# Side-chain replacements in a minibinder against a C4-type zinc ribbon protein

The target is a C4-type zinc ribbon domain-containing protein from the Bacteroidota/Chlorobiota group.

Target sequence: MATKKATTGSDFTVEEKLKALYNLQTIDSEIDRIRTIRGELPLEVQDLEDDIAGLETRLQNLTDEVNAFEDAIVDRKNMITDALAAIKKYEAQQGKVRNNREFDSINKEIEYQNLEIQLCEKKMNAFKANIESKNELIEVAKTNLDERQKDLEAKKAELDSIIAETEKDEVKLTKQSKAAEKVIEDRLITAYKRIRENSLNGLAVVKVERMACGGCFNKIPPQRILDISLRKKIIVCEHCGRVLVDPEIDGKEEA

Starting binder sequence: SREEARRELADRLIRIIERYEEGVRKLKEAIEKGDEKKVRKIIAKLIEILKYIMYYIMVLLSM

Modelled complex:
Amino acid sequence: MATKKATTGSDFTVEEKLKALYNLQTIDSEIDRIRTIRGELPLEVQDLEDDIAGLETRLQNLTDEVNAFEDAIVDRKNMITDALAAIKKYEAQQGKVRNNREFDSINKEIEYQNLEIQLCEKKMNAFKANIESKNELIEVAKTNLDERQKDLEAKKAELDSIIAETEKDEVKLTKQSKAAEKVIEDRLITAYKRIRENSLNGLAVVKVERMACGGCFNKIPPQRILDISLRKKIIVCEHCGRVLVDPEIDGKEEA
Amino acid sequence: SREEARRELADRLIRIIERYEEGVRKLKEAIEKGDEKKVRKIIAKLIEILKYIMYYIMVLLSM
Repeated sequence: MATKKATTGSDFTVEEKLKALYNLQTIDSEIDRIRTIRGELPLEVQDLEDDIAGLETRLQNLTDEVNAFEDAIVDRKNMITDALAAIKKYEAQQGKVRNNREFDSINKEIEYQNLEIQLCEKKMNAFKANIESKNELIEVAKTNLDERQKDLEAKKAELDSIIAETEKDEVKLTKQSKAAEKVIEDRLITAYKRIRENSLNGLAVVKVERMACGGCFNKIPPQRILDISLRKKIIVCEHCGRVLVDPEIDGKEEA
Repeated sequence: SREEARRELADRLIRIIERYEEGVRKLKEAIEKGDEKKVRKIIAKLIEILKYIMYYIMVLLSM
């Protein structure tokens, strides 16, 4: 009586174990690629949201400055109104005086009020010029804000599309990964996962490339390359600990 | 033994060369049909097989 579990992992030749590990890594690397793509898109959304918040703050600051200048103009208009009322009062008083000394004194008061009006008008013109300058900056800021908001909406739609396109594929690949793990003995799976977790590129099984490790690129002695190529032993890189396989390990036979 | 290893690697090289020969036949057919996409795909596959051939030749020569 043969059992399926007795013929998995522990009964495989070294060659079969190496092919199974490399196949598992191919599946797991595709899952990693999908997850990396999804993980990078939220960062782009966050960058756009930060840009929008900065533009909103700039727009508010410019608007507050315009409001301050507008308030200053209102204050100067009120001062002009008061000065005009004072002139009118002095002109009425001047019509009642009987000596030249009093008449000249009132004239000097009227002159003072007219100078105040001229100063207020000069300041109001400066404030209006500043408002015009700030309004130009406000329009540029509004345009930039609208563009960033459109970019954000487009990026969110792109993110939703990518999630929808890859979700089915990731579920399928995860099932394939679990199935591929079941045919490999637990000891090898534990080592495989440890190496992948400690590796920056997620590779635990690498091909020999140009007589060197495909993972860390350190040279491999010719006798060790021969042993790797025979597929009779599980051989690891002496420098990085990755499992070494020959380049044709994933080759398909064609009938 | 060393002779057994040489024979095993030589047999593997021969099978890879046979795959190359089949790829050349498929290339000829794709050229006759004018299927430019298939021609490019087959050429890429042939380049990969040549890399395998070179690898095993170099291993056998180092023995």

All structures, and all verdicts on whether a change strengthens, weakens or maintains binding, are computed rather than measured.

## 1. Arg19Leu

With Arg19Leu, the binder is predicted to bind much more weakly than the starting design. Arg19, in the binder's first helix, forms a salt bridge with target Glu248 and a hydrogen bond to the backbone of target Lys252. Leucine can do neither, and the variant has no reliable docking position. In this sequence context, the hold on the target's acidic C-terminal tail appears to depend on the arginine.

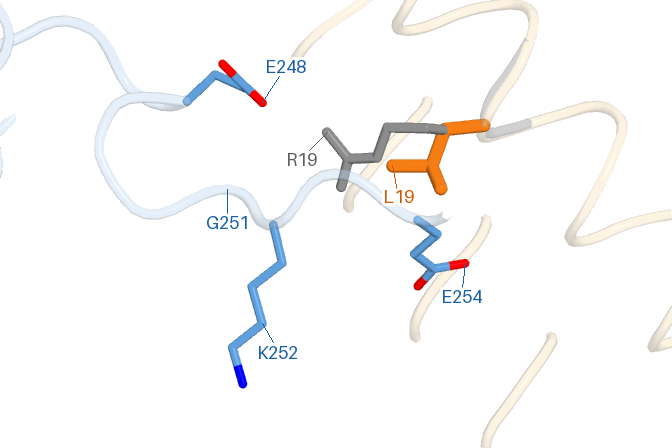
Arg19Leu overlaid on the earlier pose near target Glu248, Gly251, Lys252 and Glu254, with the old side chain gray, the new one orange and target residues blue. Throughout, dashed lines are the polar contacts of just the one model drawn; only those that persist from model to model count as bonds in the text.

## 2. Arg12Trp

Arg12Trp is inferior by the score. Arg12, in the first helix, donates a hydrogen bond to the backbone of target Ser229 and rests against target Arg231, despite their shared positive charge. With tryptophan, the model cannot place the binder confidently. A rigid ring may be unable to reach the backbone as the flexible arginine does.

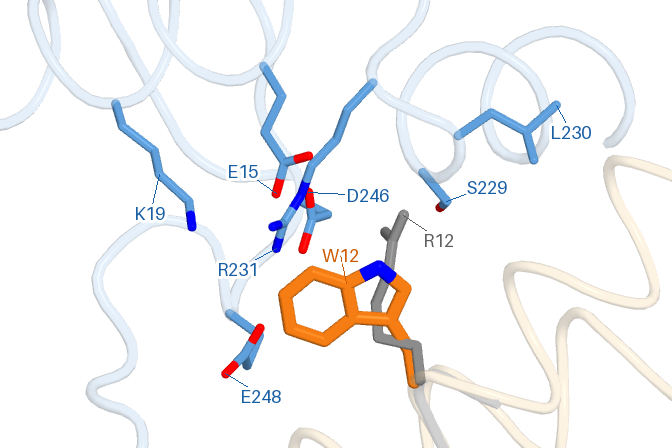
Arg12Trp overlaid on the earlier pose, with target residues including Ser229, Leu230 and Arg231.

## 3. Ile16Tyr

Predicted binding is far weaker with Ile16Tyr. The isoleucine, in the first helix, lies against target Glu248, whereas the tyrosine variant yields no dependable complex. The larger side chain may crowd this part of the tail.

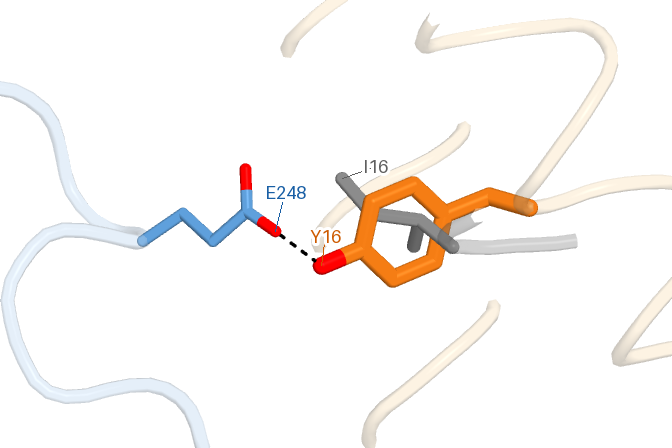
Ile16Tyr beside target Glu248.

## 4. Arg12Gln

The Arg12Gln variant is predicted to bind more weakly, and its placement is uncertain. Glutamine removes the like-charge pairing with target Arg231 and can still donate hydrogen bonds, but it is shorter than arginine. Taken with the tryptophan result, this suggests that reaching the backbone of target Ser229 matters more than relieving the repulsion.

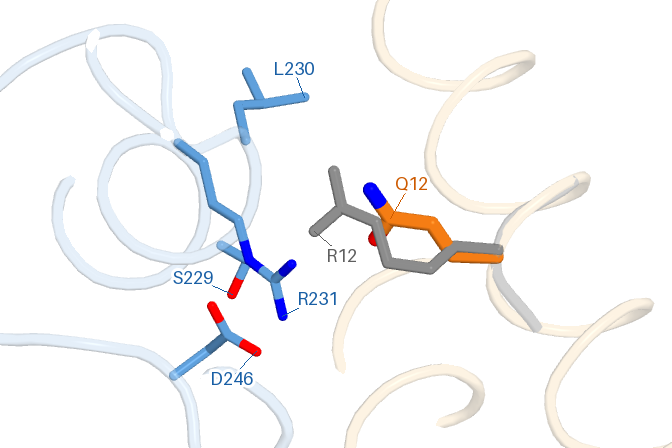
Arg12Gln overlaid on the earlier pose near target Ser229, Leu230, Arg231 and Asp246.

## 5. Tyr55Arg

Tyr55Arg is about level with the starting design by the score. Tyr55, in the second helix, nestles among target Val208, Ile225, Ser229, Asp246 and Pro247 and hydrogen bonds to Ser229. The arginine instead touches target Thr36, with the binder docked differently. The tie therefore does not show that arginine suits the tyrosine's site, and the starting design is retained.

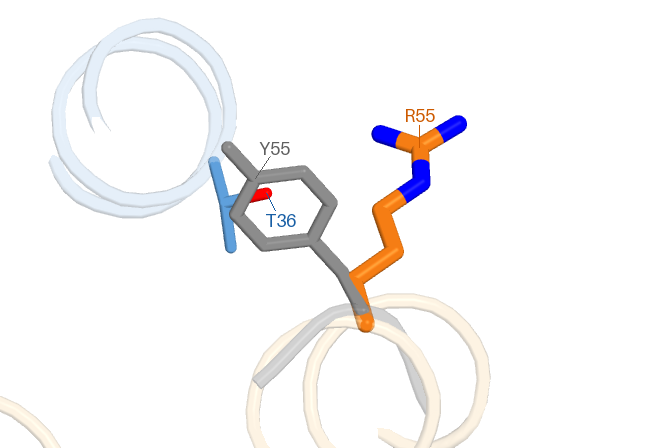
Tyr55Arg near target Thr36, with the old binder overlaid on the new pose.

## 6. Ala5Glu, Tyr55Glu and Tyr56Ile

Together, Ala5Glu, Tyr55Glu and Tyr56Ile are greatly inferior by the score. Before replacement, Ala5 sits against target Leu230, Tyr55 occupies its largely nonpolar site, and Tyr56 hydrogen bonds to target Asp246. Afterwards, no convincing binding mode emerges. Placing charges against nonpolar surfaces and removing a hydroxyl group could each be costly, but their effects cannot be separated here.

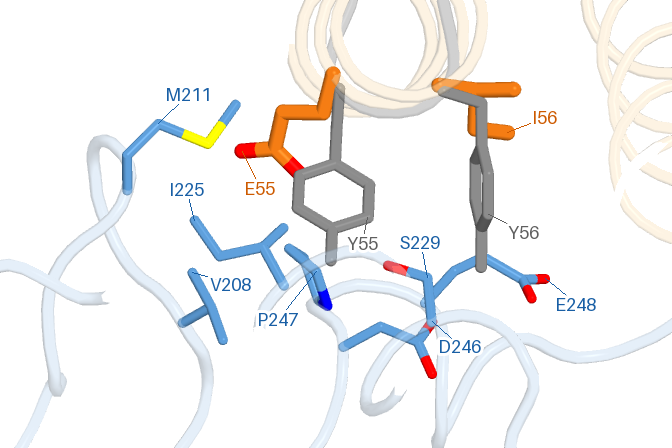
Tyr55Glu and Tyr56Ile overlaid on the earlier pose, with target residues including Ile225, Ser229, Asp246 and Pro247.

## 7. Tyr56Arg

Tyr56Arg is predicted to bind far more weakly. Arginine might seem a natural partner for target Asp246, which accepts a hydrogen bond from the tyrosine, yet the variant cannot be docked with confidence. The ring's shape and the position of its hydroxyl may count for more than complementary charge.

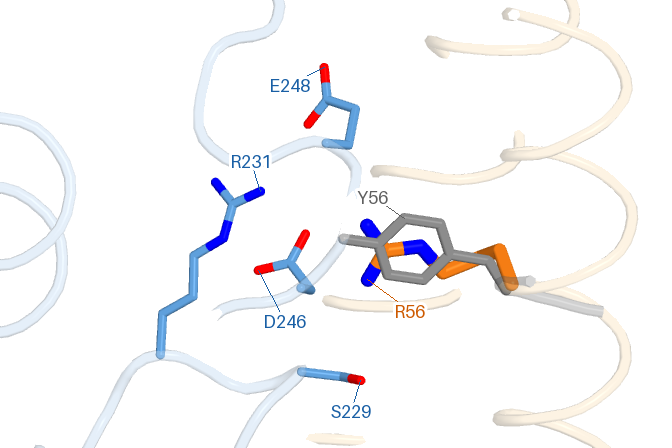
Tyr56Arg overlaid on the earlier pose near target Ser229, Arg231, Asp246 and Glu248.

## 8. Arg2Met

Arg2Met is predicted to bind more tightly and becomes the best design so far. At the start of the first helix, arginine only grazes target Gln223, whereas methionine lies against target Leu226. Elsewhere, binder Tyr55 gains contact with target Met211, and binder Lys45 loses its salt bridge with target Glu254. The gain plausibly comes from covering more nonpolar surface on the target helix.

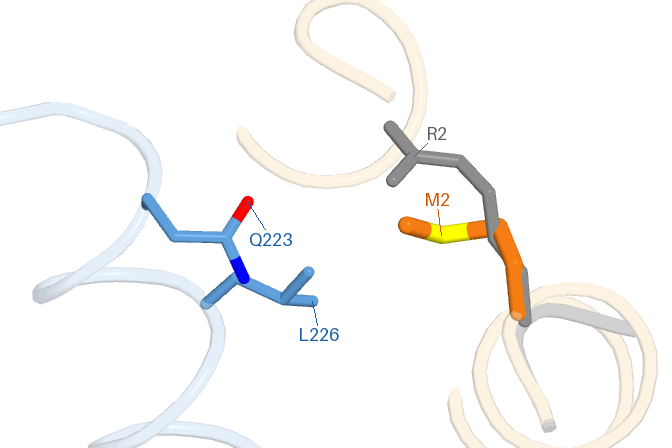
Arg2Met near target Gln223 and Leu226.

## 9. Lys37Glu

Predicted binding is essentially unchanged by Lys37Glu. Neither side chain at this position in the second helix makes lasting contact with the target, which probably explains why the charge reversal is tolerated. The replacement is not kept.

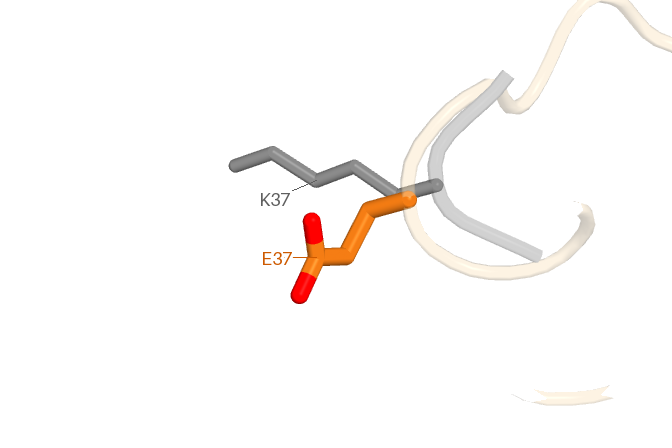
Lys37Glu, with no target residue close enough to be drawn.

## 10. Tyr55Leu

By the score, Tyr55Leu is far inferior to the best design so far. The tyrosine contacts target Val208, Met211, Ile225, Ser229, Asp246 and Pro247, and the leucine variant has no well-defined place on the target. Nonpolar character alone seems insufficient, since leucine lacks both the broad ring and the hydroxyl that bonds to Ser229.

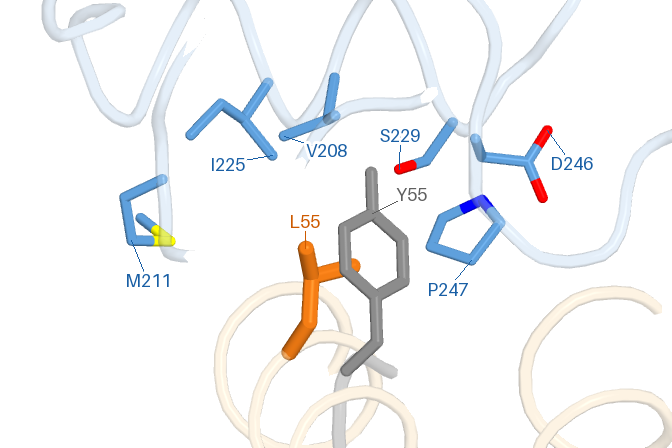
Tyr55Leu among target Val208, Met211, Ile225, Ser229, Asp246 and Pro247.

## 11. Glu8Ile, Arg15Lys and Lys45Arg

The combination of Glu8Ile, Arg15Lys and Lys45Arg is superior by the score, and all three are carried forward. Position 8, in the first helix, trades a salt bridge with target Lys232 for nonpolar contact with target Leu230. Arg45, in the second helix, reaches target Ala255, where the lysine had no persistent partner. Position 15 stays off the target.

Binder Arg19 also regains its hydrogen bond to the backbone of target Lys252, while binder Met2 loses contact with target Leu226. Better coverage of Leu230 and a firmer hold on the tail are both plausible causes, and no single replacement can be credited.

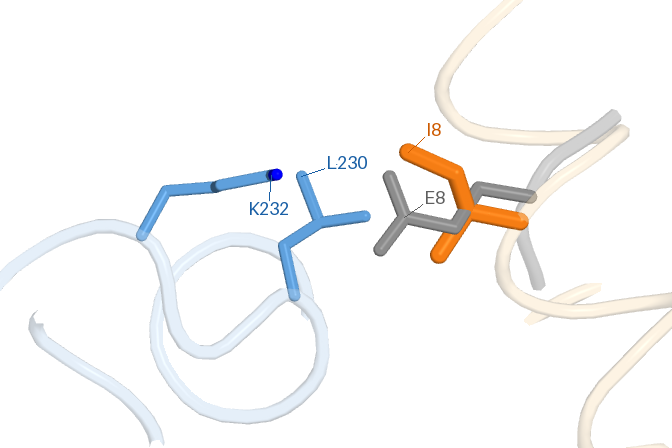
Glu8Ile near target Leu230 and Lys232.

## 12. Arg19Leu

Introduced into the best design so far, Arg19Leu is predicted to bind more tightly and is retained. The arginine's salt bridge with target Glu248, its hydrogen bond to the Lys252 backbone and its packing against Lys252 and Glu253 all disappear. Leucine instead lies against target Glu254 and Ala255, and binder Glu22 also reaches Ala255.

The same replacement was strongly unfavorable in variant 1. The changes adopted since then may secure the complex well enough for the tail to settle against a nonpolar side chain.

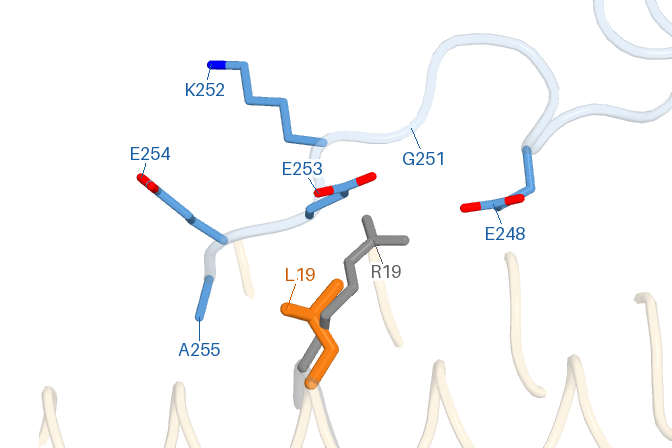
Arg19Leu beside target Glu248 and the stretch from Gly251 to Ala255.

## 13. Leu61Lys

Leu61Lys makes no appreciable difference to the score and is not adopted. Near the end of the second helix, neither leucine nor lysine consistently touches the target, so the added charge appears to have little bearing on the interface.

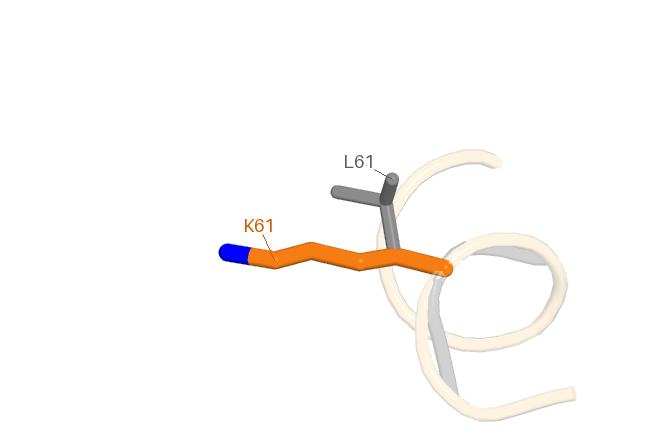
Leu61Lys, with no target residue near enough to be shown.

## 14. Asp11Glu, Ile16Asn and Lys38Arg

Tighter binding is predicted for Asp11Glu, Ile16Asn and Lys38Arg together, making this variant the best design so far. Asn16 hydrogen bonds to target Glu248, against which the isoleucine merely rested. Positions 11 and 38 have no stable target contact before or after.

Elsewhere in the binder, Tyr56 moves its hydrogen bond from target Asp246 to Glu248, Lys15 forms a salt bridge with target Glu253, Arg45 meets target Lys252, and Leu9 leaves target Ser229. A compact donor beside the Glu248 carboxylate is a reasonable explanation, although Ile16Asn is not tested alone.

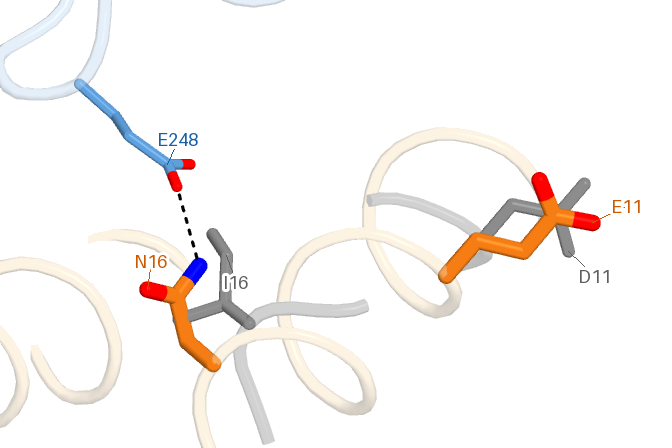
Ile16Asn and Asp11Glu, shown with target Glu248.

## 15. Lys41Phe, Ile47Ala and Ile49Trp

With Lys41Phe, Ile47Ala and Ile49Trp, all in the second helix, the score stays about the same, and the set is not kept. Phe41 reaches target Ala255, whereas the lysine had no regular partner. Ile49 only brushes Ala255, but Trp49 lies along target Glu253, Glu254 and Ala255 and hydrogen bonds to the Lys252 backbone. Position 47 remains off the target.

Binder Leu9 regains target Ser229, binder Lys15 gains a salt bridge with target Glu248, and binder Leu19 shifts from target Glu254 to Glu253. Binder Glu22 loses target Ala255, and binder Arg45 loses its bond to the Lys252 backbone. The new tail contacts may simply substitute for old ones.

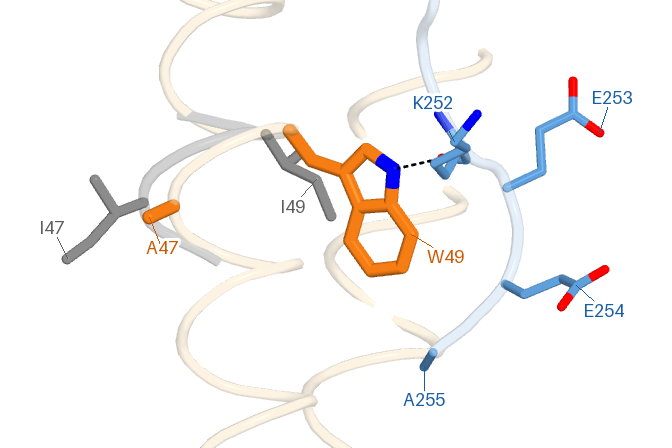
Ile49Trp and Ile47Ala, shown with target Lys252, Glu253, Glu254 and Ala255.

## Final design and target preferences

Variant 14 is the best overall and is far superior to the starting design by the score, with a confidently modelled interface. It carries Arg2Met, Glu8Ile, Asp11Glu, Arg15Lys, Ile16Asn, Arg19Leu, Lys38Arg and Lys45Arg.

Final sequence: SMEEARRILAERLIKNIELYEEGVRKLKEAIEKGDEKRVRKIIARLIEILKYIMYYIMVLLSM

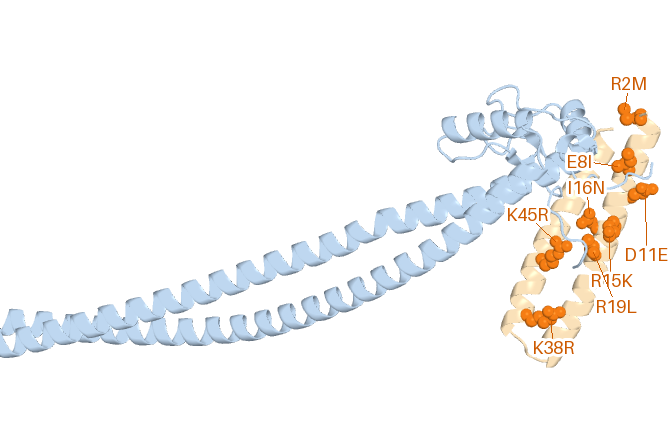
The final complex, with the target pale blue, the binder pale orange and side chains that differ from the start as orange spheres.

The predictions favor nonpolar side chains against the target helix. In the final model, binder Met2, Val59 and Met63 cover target Leu226, binder Ala5 and Ile8 cover target Leu230, and binder Met58 meets target Met211. They also favor binder Tyr55 in the site around target Ile225, Ser229 and Pro247, and binder Arg12 reaching the Ser229 backbone.

Along the target's acidic tail, the predictions favor well-placed donors and some packing. Binder Asn16 and Tyr56 hydrogen bond to target Glu248, binder Tyr52 rests on Pro247 and Glu248, binder Lys15 pairs with Glu253, and binder Arg45 bonds to the tail's backbone. Leucine at binder position 19 is favored only in the later sequence context.

The replacements to avoid, by these predictions, are those that remove binder Arg12, Tyr55 or Tyr56, or put a bulky ring at position 16. Extra aromatic contacts with the end of the tail, as tested, and charge changes away from the interface bring no predicted benefit.